# Substitutions in a nanobody against a TfoX/Sxy family protein

The target is a TfoX/Sxy family protein from Bowmanella denitrificans.

Target sequence: MTDLASLPGLGPKSARWLNESGIHSLAQLQAIGAIRAYAMVSAQRPVSLNLLYALVGALEGRRWQDVAKQDRASLIMALDGYQQLTQMAKEDDQPA

Starting nanobody, numbered sequentially along the chain: EVQLVESGGGLVQAGGSLRLSCVASGISVEEHFMAWYRQPPGNERDWVATIFNDEINYADSVKGRFTVSRDNAKNTLYLQMNSLEPEDTATYYCWDGFNLIWGQGTLVTVSS

Predicted complex (target, then binder):
């Protein structure tokens, strides 16, 4: 079992998804942050927003249900902004 | 613009070694979540190894045989592959996990 599966709100399934995206430790997850980690997993397999809330909860010591209630709008905005930046990087930023 | 360019692939006999390179531009490999993946012919892409903040992780199938390293002055990521087996045959990709950008890949063929 990985250390990630023992974090509140995460389990063996979400830990496996993180491992498949190359993320294996709490230290990595802390440095990456929840938005990036969610985007990395989501790019490789379909996941719900519940995973994002769980990642935030694990990193901040909060229940994912409270994160969803309190932070949903700001997290959705942050995720959307992050996805726009990564889309721009993939499109080669269209040379002149 | 973020670009990753892999090189060093080729044909090698089982038991042999190869070193792959990934030269990055538009990012610093030192500051990003960098990984190697491989895609065997006709199969899905599989995670191989990650390097981020000096922590390196390997898939169980390559642990002890593959080594990731980095040359920050050349902005280059390396994958040293030793004791190669036919099952290691794949196109190897470098990945920037922060930008979700893949390189074009370099083919490694391991013959028995």
């Amino acid at each position: 079992m990985t250390d990630l599966a023992s974090l509140p709100g995460l389990g063996p399934k979400s830990a496996r998804w993180l491992n498949e995206s190359g993320i294996h430790s709490l230290a990595q997850l802390q440095a990456i942050g929840a938005i990036r980690a969610y985007a990395m997993v989501s790019a490789q397999r379909p996941v719900s927003l519940n995973l994002l809330y769980a990642l935030v909860g694990a990193l901040e010591g909060r229940r994912w249900q409270d994160v969803a209630k309190q932070d949903r709008a700001s997290l959705i905005m942050a995720l959307d902004g992050y996805q726009q930046l990564t889309q721009m990087a993939k499109e080669d930023d269209q040379p002149a | 613009e973020v670009q990753l360019v892999e090189s060093g692939g080729g044909l090698v006999q089982a038991g042999g070694s190869l070193r792959l390179s990934c030269v990055a531009s538009g990012i610093s490999v030192e500051e990003h979540f960098m990984a190697w993946y491989r895609q065997p012919p006709g199969n899905e892409r599989d995670w191989v190894a990650t390097i981020f903040n000096d922590e390196i992780n390997y898939a169980d199938s390559v642990k002890g045989r593959f080594t990731v390293s980095r040359d920050n002055a050349k902005n280059t990521l390396y994958l040293q592959m030793n004791s190669l087996e036919p099952e290691d045959t794949a196109t190897y990709y470098c990945w920037d996990g922060f930008n979700l950008i893949w390189g074009q890949g370099t083919l490694v063929t391991v013959s028995s």

All structures and binding outcomes here are in silico predictions from a model of the interface, not measurements.

## L100E

The first candidate puts glutamate at the binder's L100, a CDR3 residue resting against target M40 and A43. It is predicted to bind far worse than the template, the best design so far, which stays unchanged. No reliable pose emerges, but the charge may sit badly against this nonpolar patch.

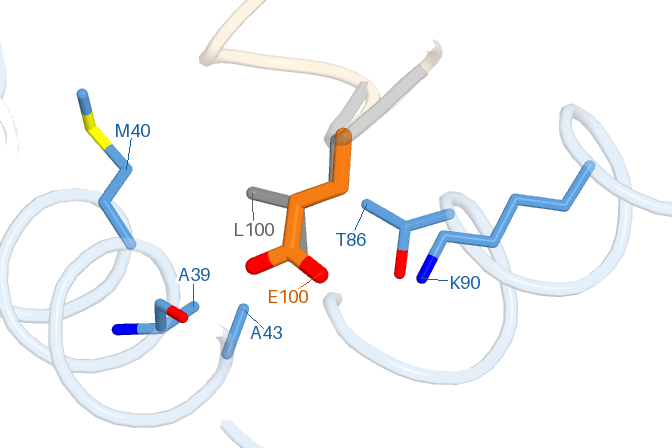
L100E laid onto the template's pose, with the old side chain gray, the new one orange, and target residues including M40, A43 and K90 blue. Throughout, dashed lines are the polar contacts of just the one model drawn; only those that persist from model to model count as bonds in the text.

## G97N

G97, in the binder's CDR3, only grazes target M40 and Y82. Asparagine here is predicted to be very damaging, and the binder's placement becomes uncertain. There may be too little room for a side chain.

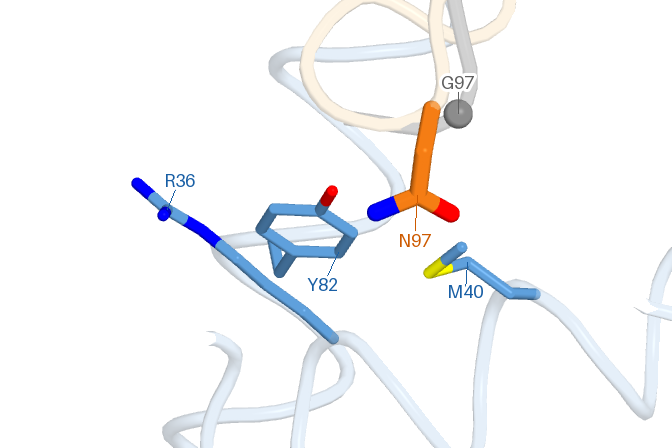
G97N overlaid on the template's pose, with target R36, M40 and Y82.

## F98W

The binder's F98 lies against target I32 and R36, and its backbone hydrogen-bonds to target Y82. With tryptophan in its place, the candidate underperforms badly in silico. It has no convincing pose, perhaps because the double ring is too bulky.

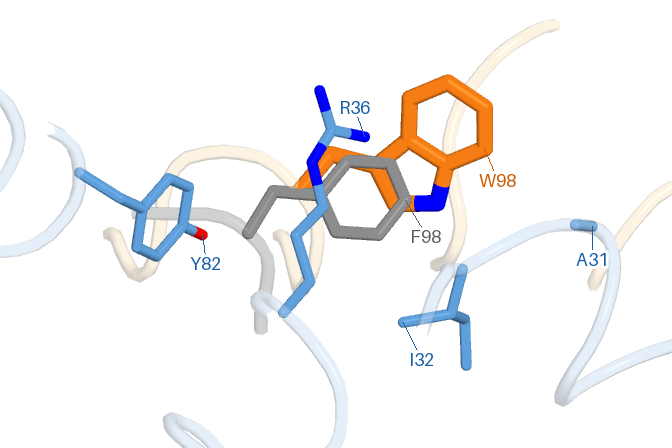
F98W beside target A31, I32, R36 and Y82.

## F98Q

Glutamine next replaces the same binder ring, offering target I32 and R36 a flexible, polar amide. This is expected to be a much weaker binder. Its contacts cannot be assigned, though lost hydrophobic packing is a plausible cause.

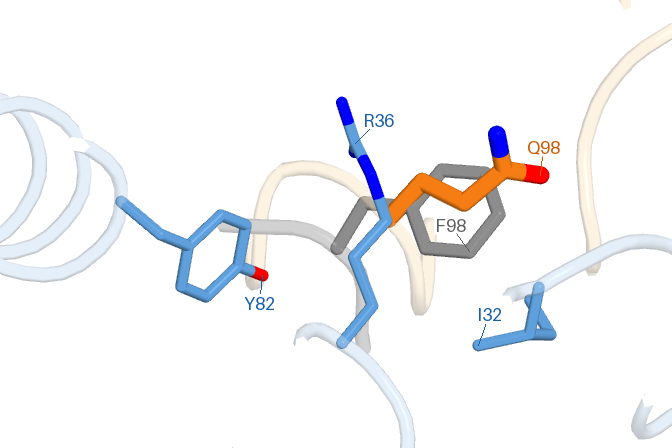
F98Q with target I32, R36 and Y82.

## G97R

This candidate places a long, positive arginine at binder G97, which brushes target M40 and Y82. The substitution is predicted to destabilize the complex severely, leaving no trustworthy pose. As with asparagine, crowding could be responsible.

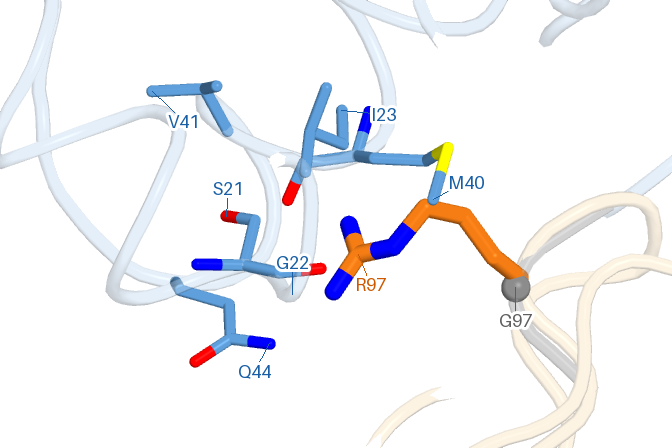
G97R laid onto the template's pose, among target residues including S21, I23, M40 and Q44.

## F98Y

Tyrosine adds a hydroxyl to the binder's F98, the ring that meets target I32 and R36. Predicted binding is far worse, with no dependable pose. Taken together, the substitutions here suggest a site that needs both phenylalanine's size and its nonpolar character.

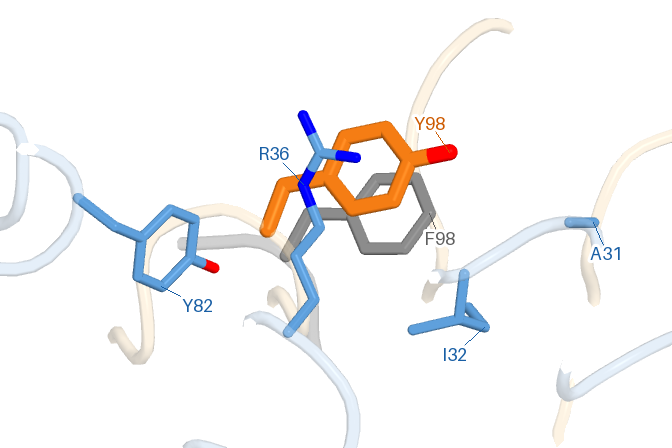
F98Y next to target A31, I32, R36 and Y82.

## F33I

In CDR1, the binder's F33 nestles against target G22, I23, I32 and M40. Changing it to isoleucine is predicted to be highly damaging, and the binding mode is unresolved. Isoleucine is still hydrophobic, but probably cannot span the surface that a flat ring covers.

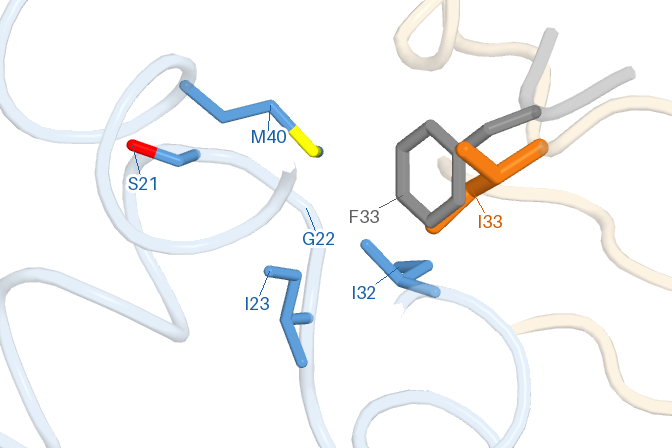
F33I among target S21, G22, I23, I32 and M40.

## T50S

The binder's T50, in CDR2, touches target G22 and hydrogen-bonds to its backbone. Serine keeps the hydroxyl and drops the methyl group. The candidate outperforms the starting design in silico and becomes the template.

S50 keeps both interactions with G22. Elsewhere, binder W47 gains contact with target E20, while binder N57 loses its hydrogen bond to target Q28. A smaller residue may settle more easily against the target loop, but these contacts do not clearly explain the gain.

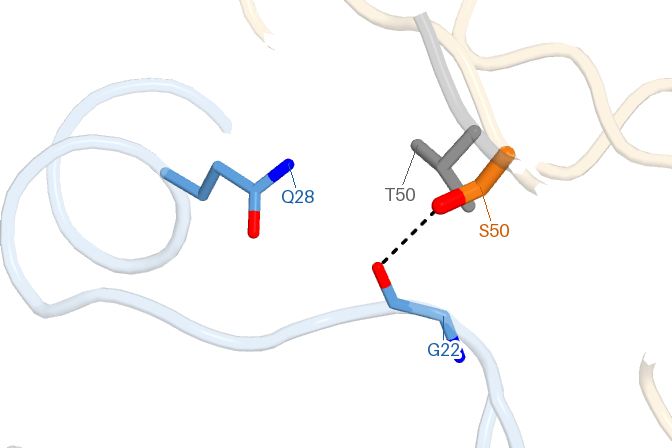
T50S with target G22 and Q28.

## N57R

On the T50S template, arginine replaces N57, a CDR2 residue that leans on target H24. The result is expected to be a far weaker binder and is set aside. No pose is well supported; arginine's length or charge may be hard to accommodate here.

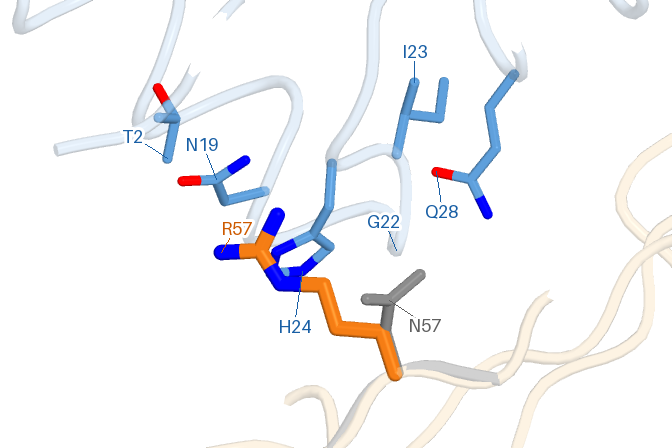
N57R overlaid on the template's pose, near target residues including G22, H24 and Q28.

## L100D

In the current template, binder L100 contacts target A39 and M40, and its backbone hydrogen-bonds to target K90. Substituting aspartate is predicted to stabilize the complex, so T50S/L100D becomes the template.

D100 sits against target A43 and forms a salt bridge with K90. Binder N57 regains its hydrogen bond to target Q28, and binder W95 and F98 add contacts with target Q44 and M40, respectively. Charge pairing probably contributes to the gain. Glutamate carries the same charge yet fares far worse, so aspartate's shorter reach may matter. However, the glutamate candidate lacks T50S, so the comparison does not isolate length.

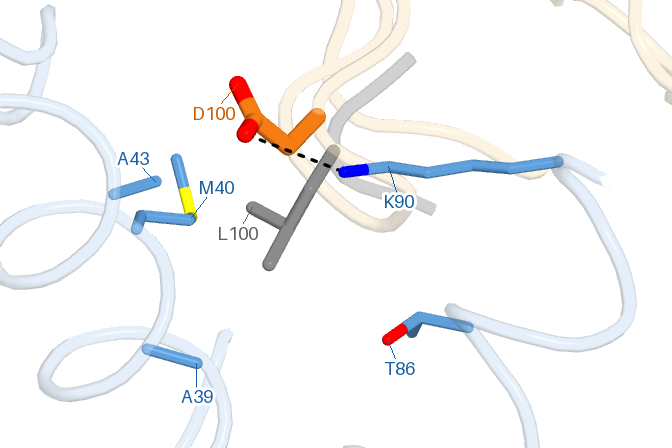
L100D with target A39, M40, A43, T86 and K90.

## G97V

Binder G97, now in only faint contact with target M40, is changed to valine. The candidate is predicted to bind much worse than T50S/L100D and cannot be placed reliably. Polar, charged and hydrophobic replacements all fare alike, suggesting that the loop needs glycine's small size or backbone freedom.

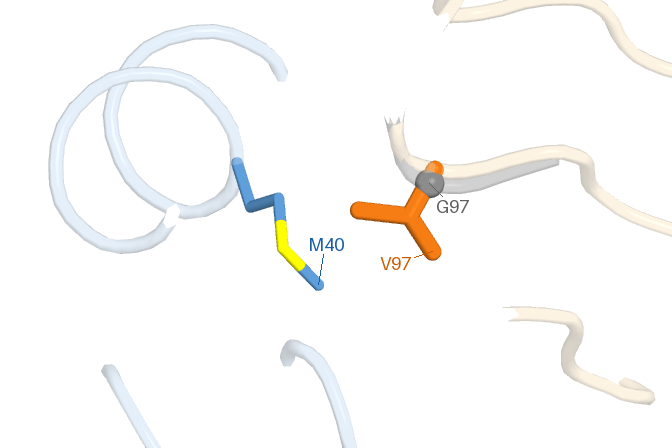
G97V laid onto the template's pose beside target M40.

## F52W

Tryptophan enlarges the binder's F52, a CDR2 ring lying on target A31 and I32. In silico, this candidate underperforms by a wide margin. Its pose is uncertain, but the larger ring may not fit against the target helix.

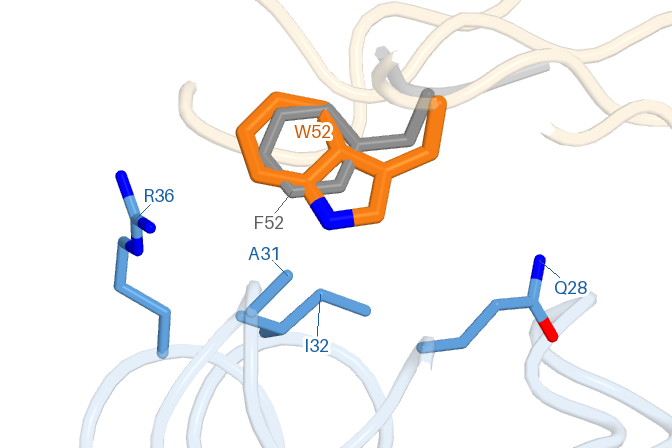
F52W overlaid on the template's pose, with target Q28, A31, I32 and R36.

## N99S

In CDR3, binder N99 rests on target A89. Shortening it to serine is predicted to weaken binding, though less drastically than the other rejected substitutions. S99 only skims target T86 and K90, so the likely cost is the lost packing on A89.

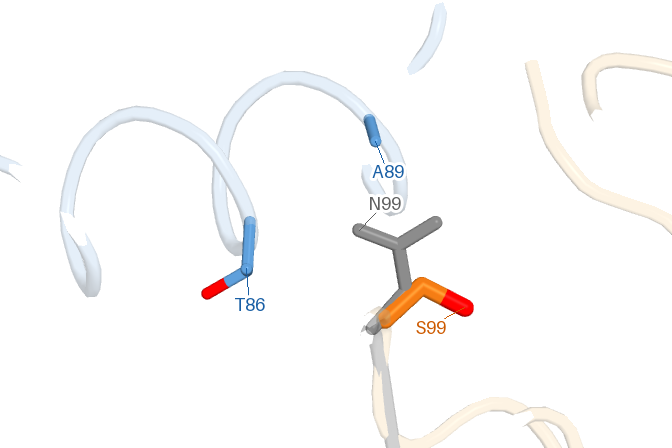
N99S near target T86 and A89.

## F33L

Leucine takes the place of binder F33, which still covers target G22, I23, I32 and M40. The change is predicted to destabilize the complex greatly, and no credible pose results. As with isoleucine, hydrophobicity alone seems insufficient without the aromatic ring.

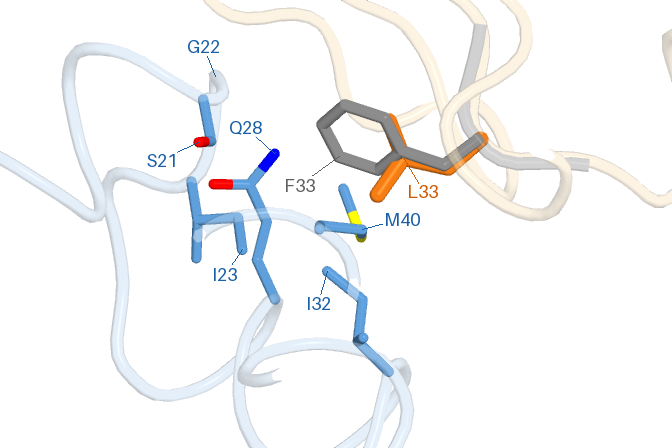
F33L among target residues including G22, I23, I32 and M40.

## S50Q

Binder S50, which hydrogen-bonds to the backbone of target G22, becomes glutamine. This candidate is expected to bind far more weakly, and its geometry is unresolved. Glutamine can also form hydrogen bonds, but is probably too long for a gap that serine or threonine bridges.

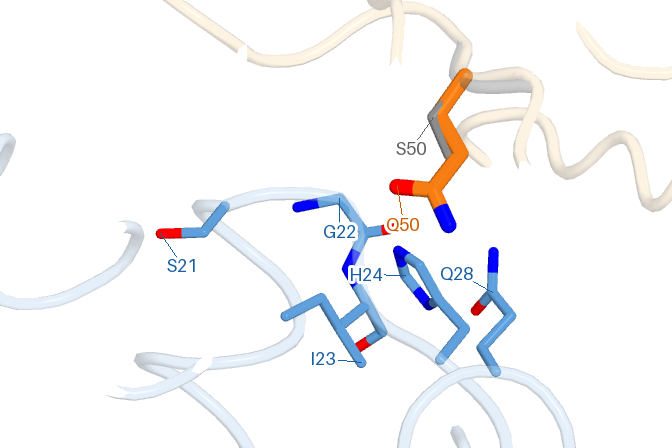
S50Q laid onto the template's pose, with target S21, G22, I23, H24 and Q28.

## E55G

The binder's E55, in CDR2, hydrogen-bonds to target S25 and lies against target Q28. Removing its side chain with glycine is predicted to be severely damaging, so the template stands. G55 makes no lasting contact and the binder shifts on the target, suggesting that glutamate helps hold it in position.

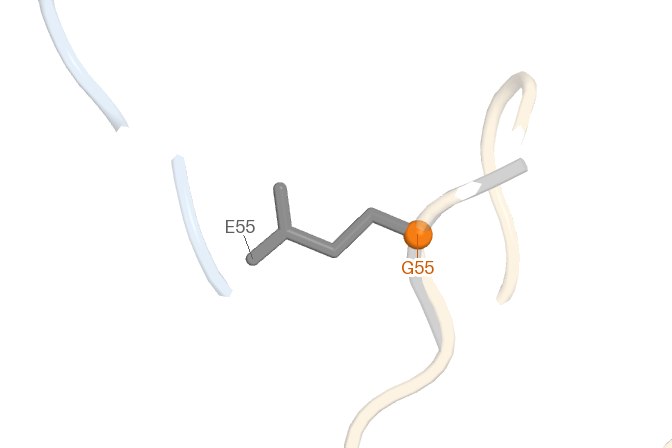
E55G, with the template laid onto the candidate's pose and no target residue near enough to draw.

## What the predictions favor

The best design is T50S/L100D, which is expected to be a much stronger binder than the starting nanobody.

Final sequence: EVQLVESGGGLVQAGGSLRLSCVASGISVEEHFMAWYRQPPGNERDWVASIFNDEINYADSVKGRFTVSRDNAKNTLYLQMNSLEPEDTATYYCWDGFNDIWGQGTLVTVSS

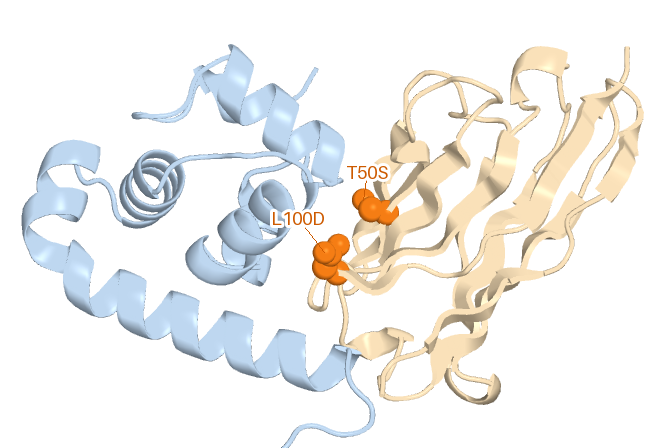
The final complex, with the target pale blue, the binder pale orange and the T50S/L100D side chains as orange spheres.

The predictions favor phenylalanines at binder positions 33, 52 and 98, gathered around target I32, with F33, F98 and W95 also covering target M40. Every replacement tried for these phenylalanines, even a conservative one, sharply lowers predicted binding. Glycine is likewise preferred at binder position 97.

Around this hydrophobic center, the predictions favor polar side chains of suitable length: serine at binder position 50 for the backbone of target G22, and aspartate at 100 for target K90. Binder E55 and N57 supply hydrogen bonds to target S25 and Q28, respectively, and binder N99 reaches target A89. The framework's Y37 and W47 also meet the target, but no candidate tests them.

The changes to avoid are reshaping the phenylalanine rings, adding bulk at binder positions 50, 57 or 97, and trimming the contacting side chains at 55 or 99.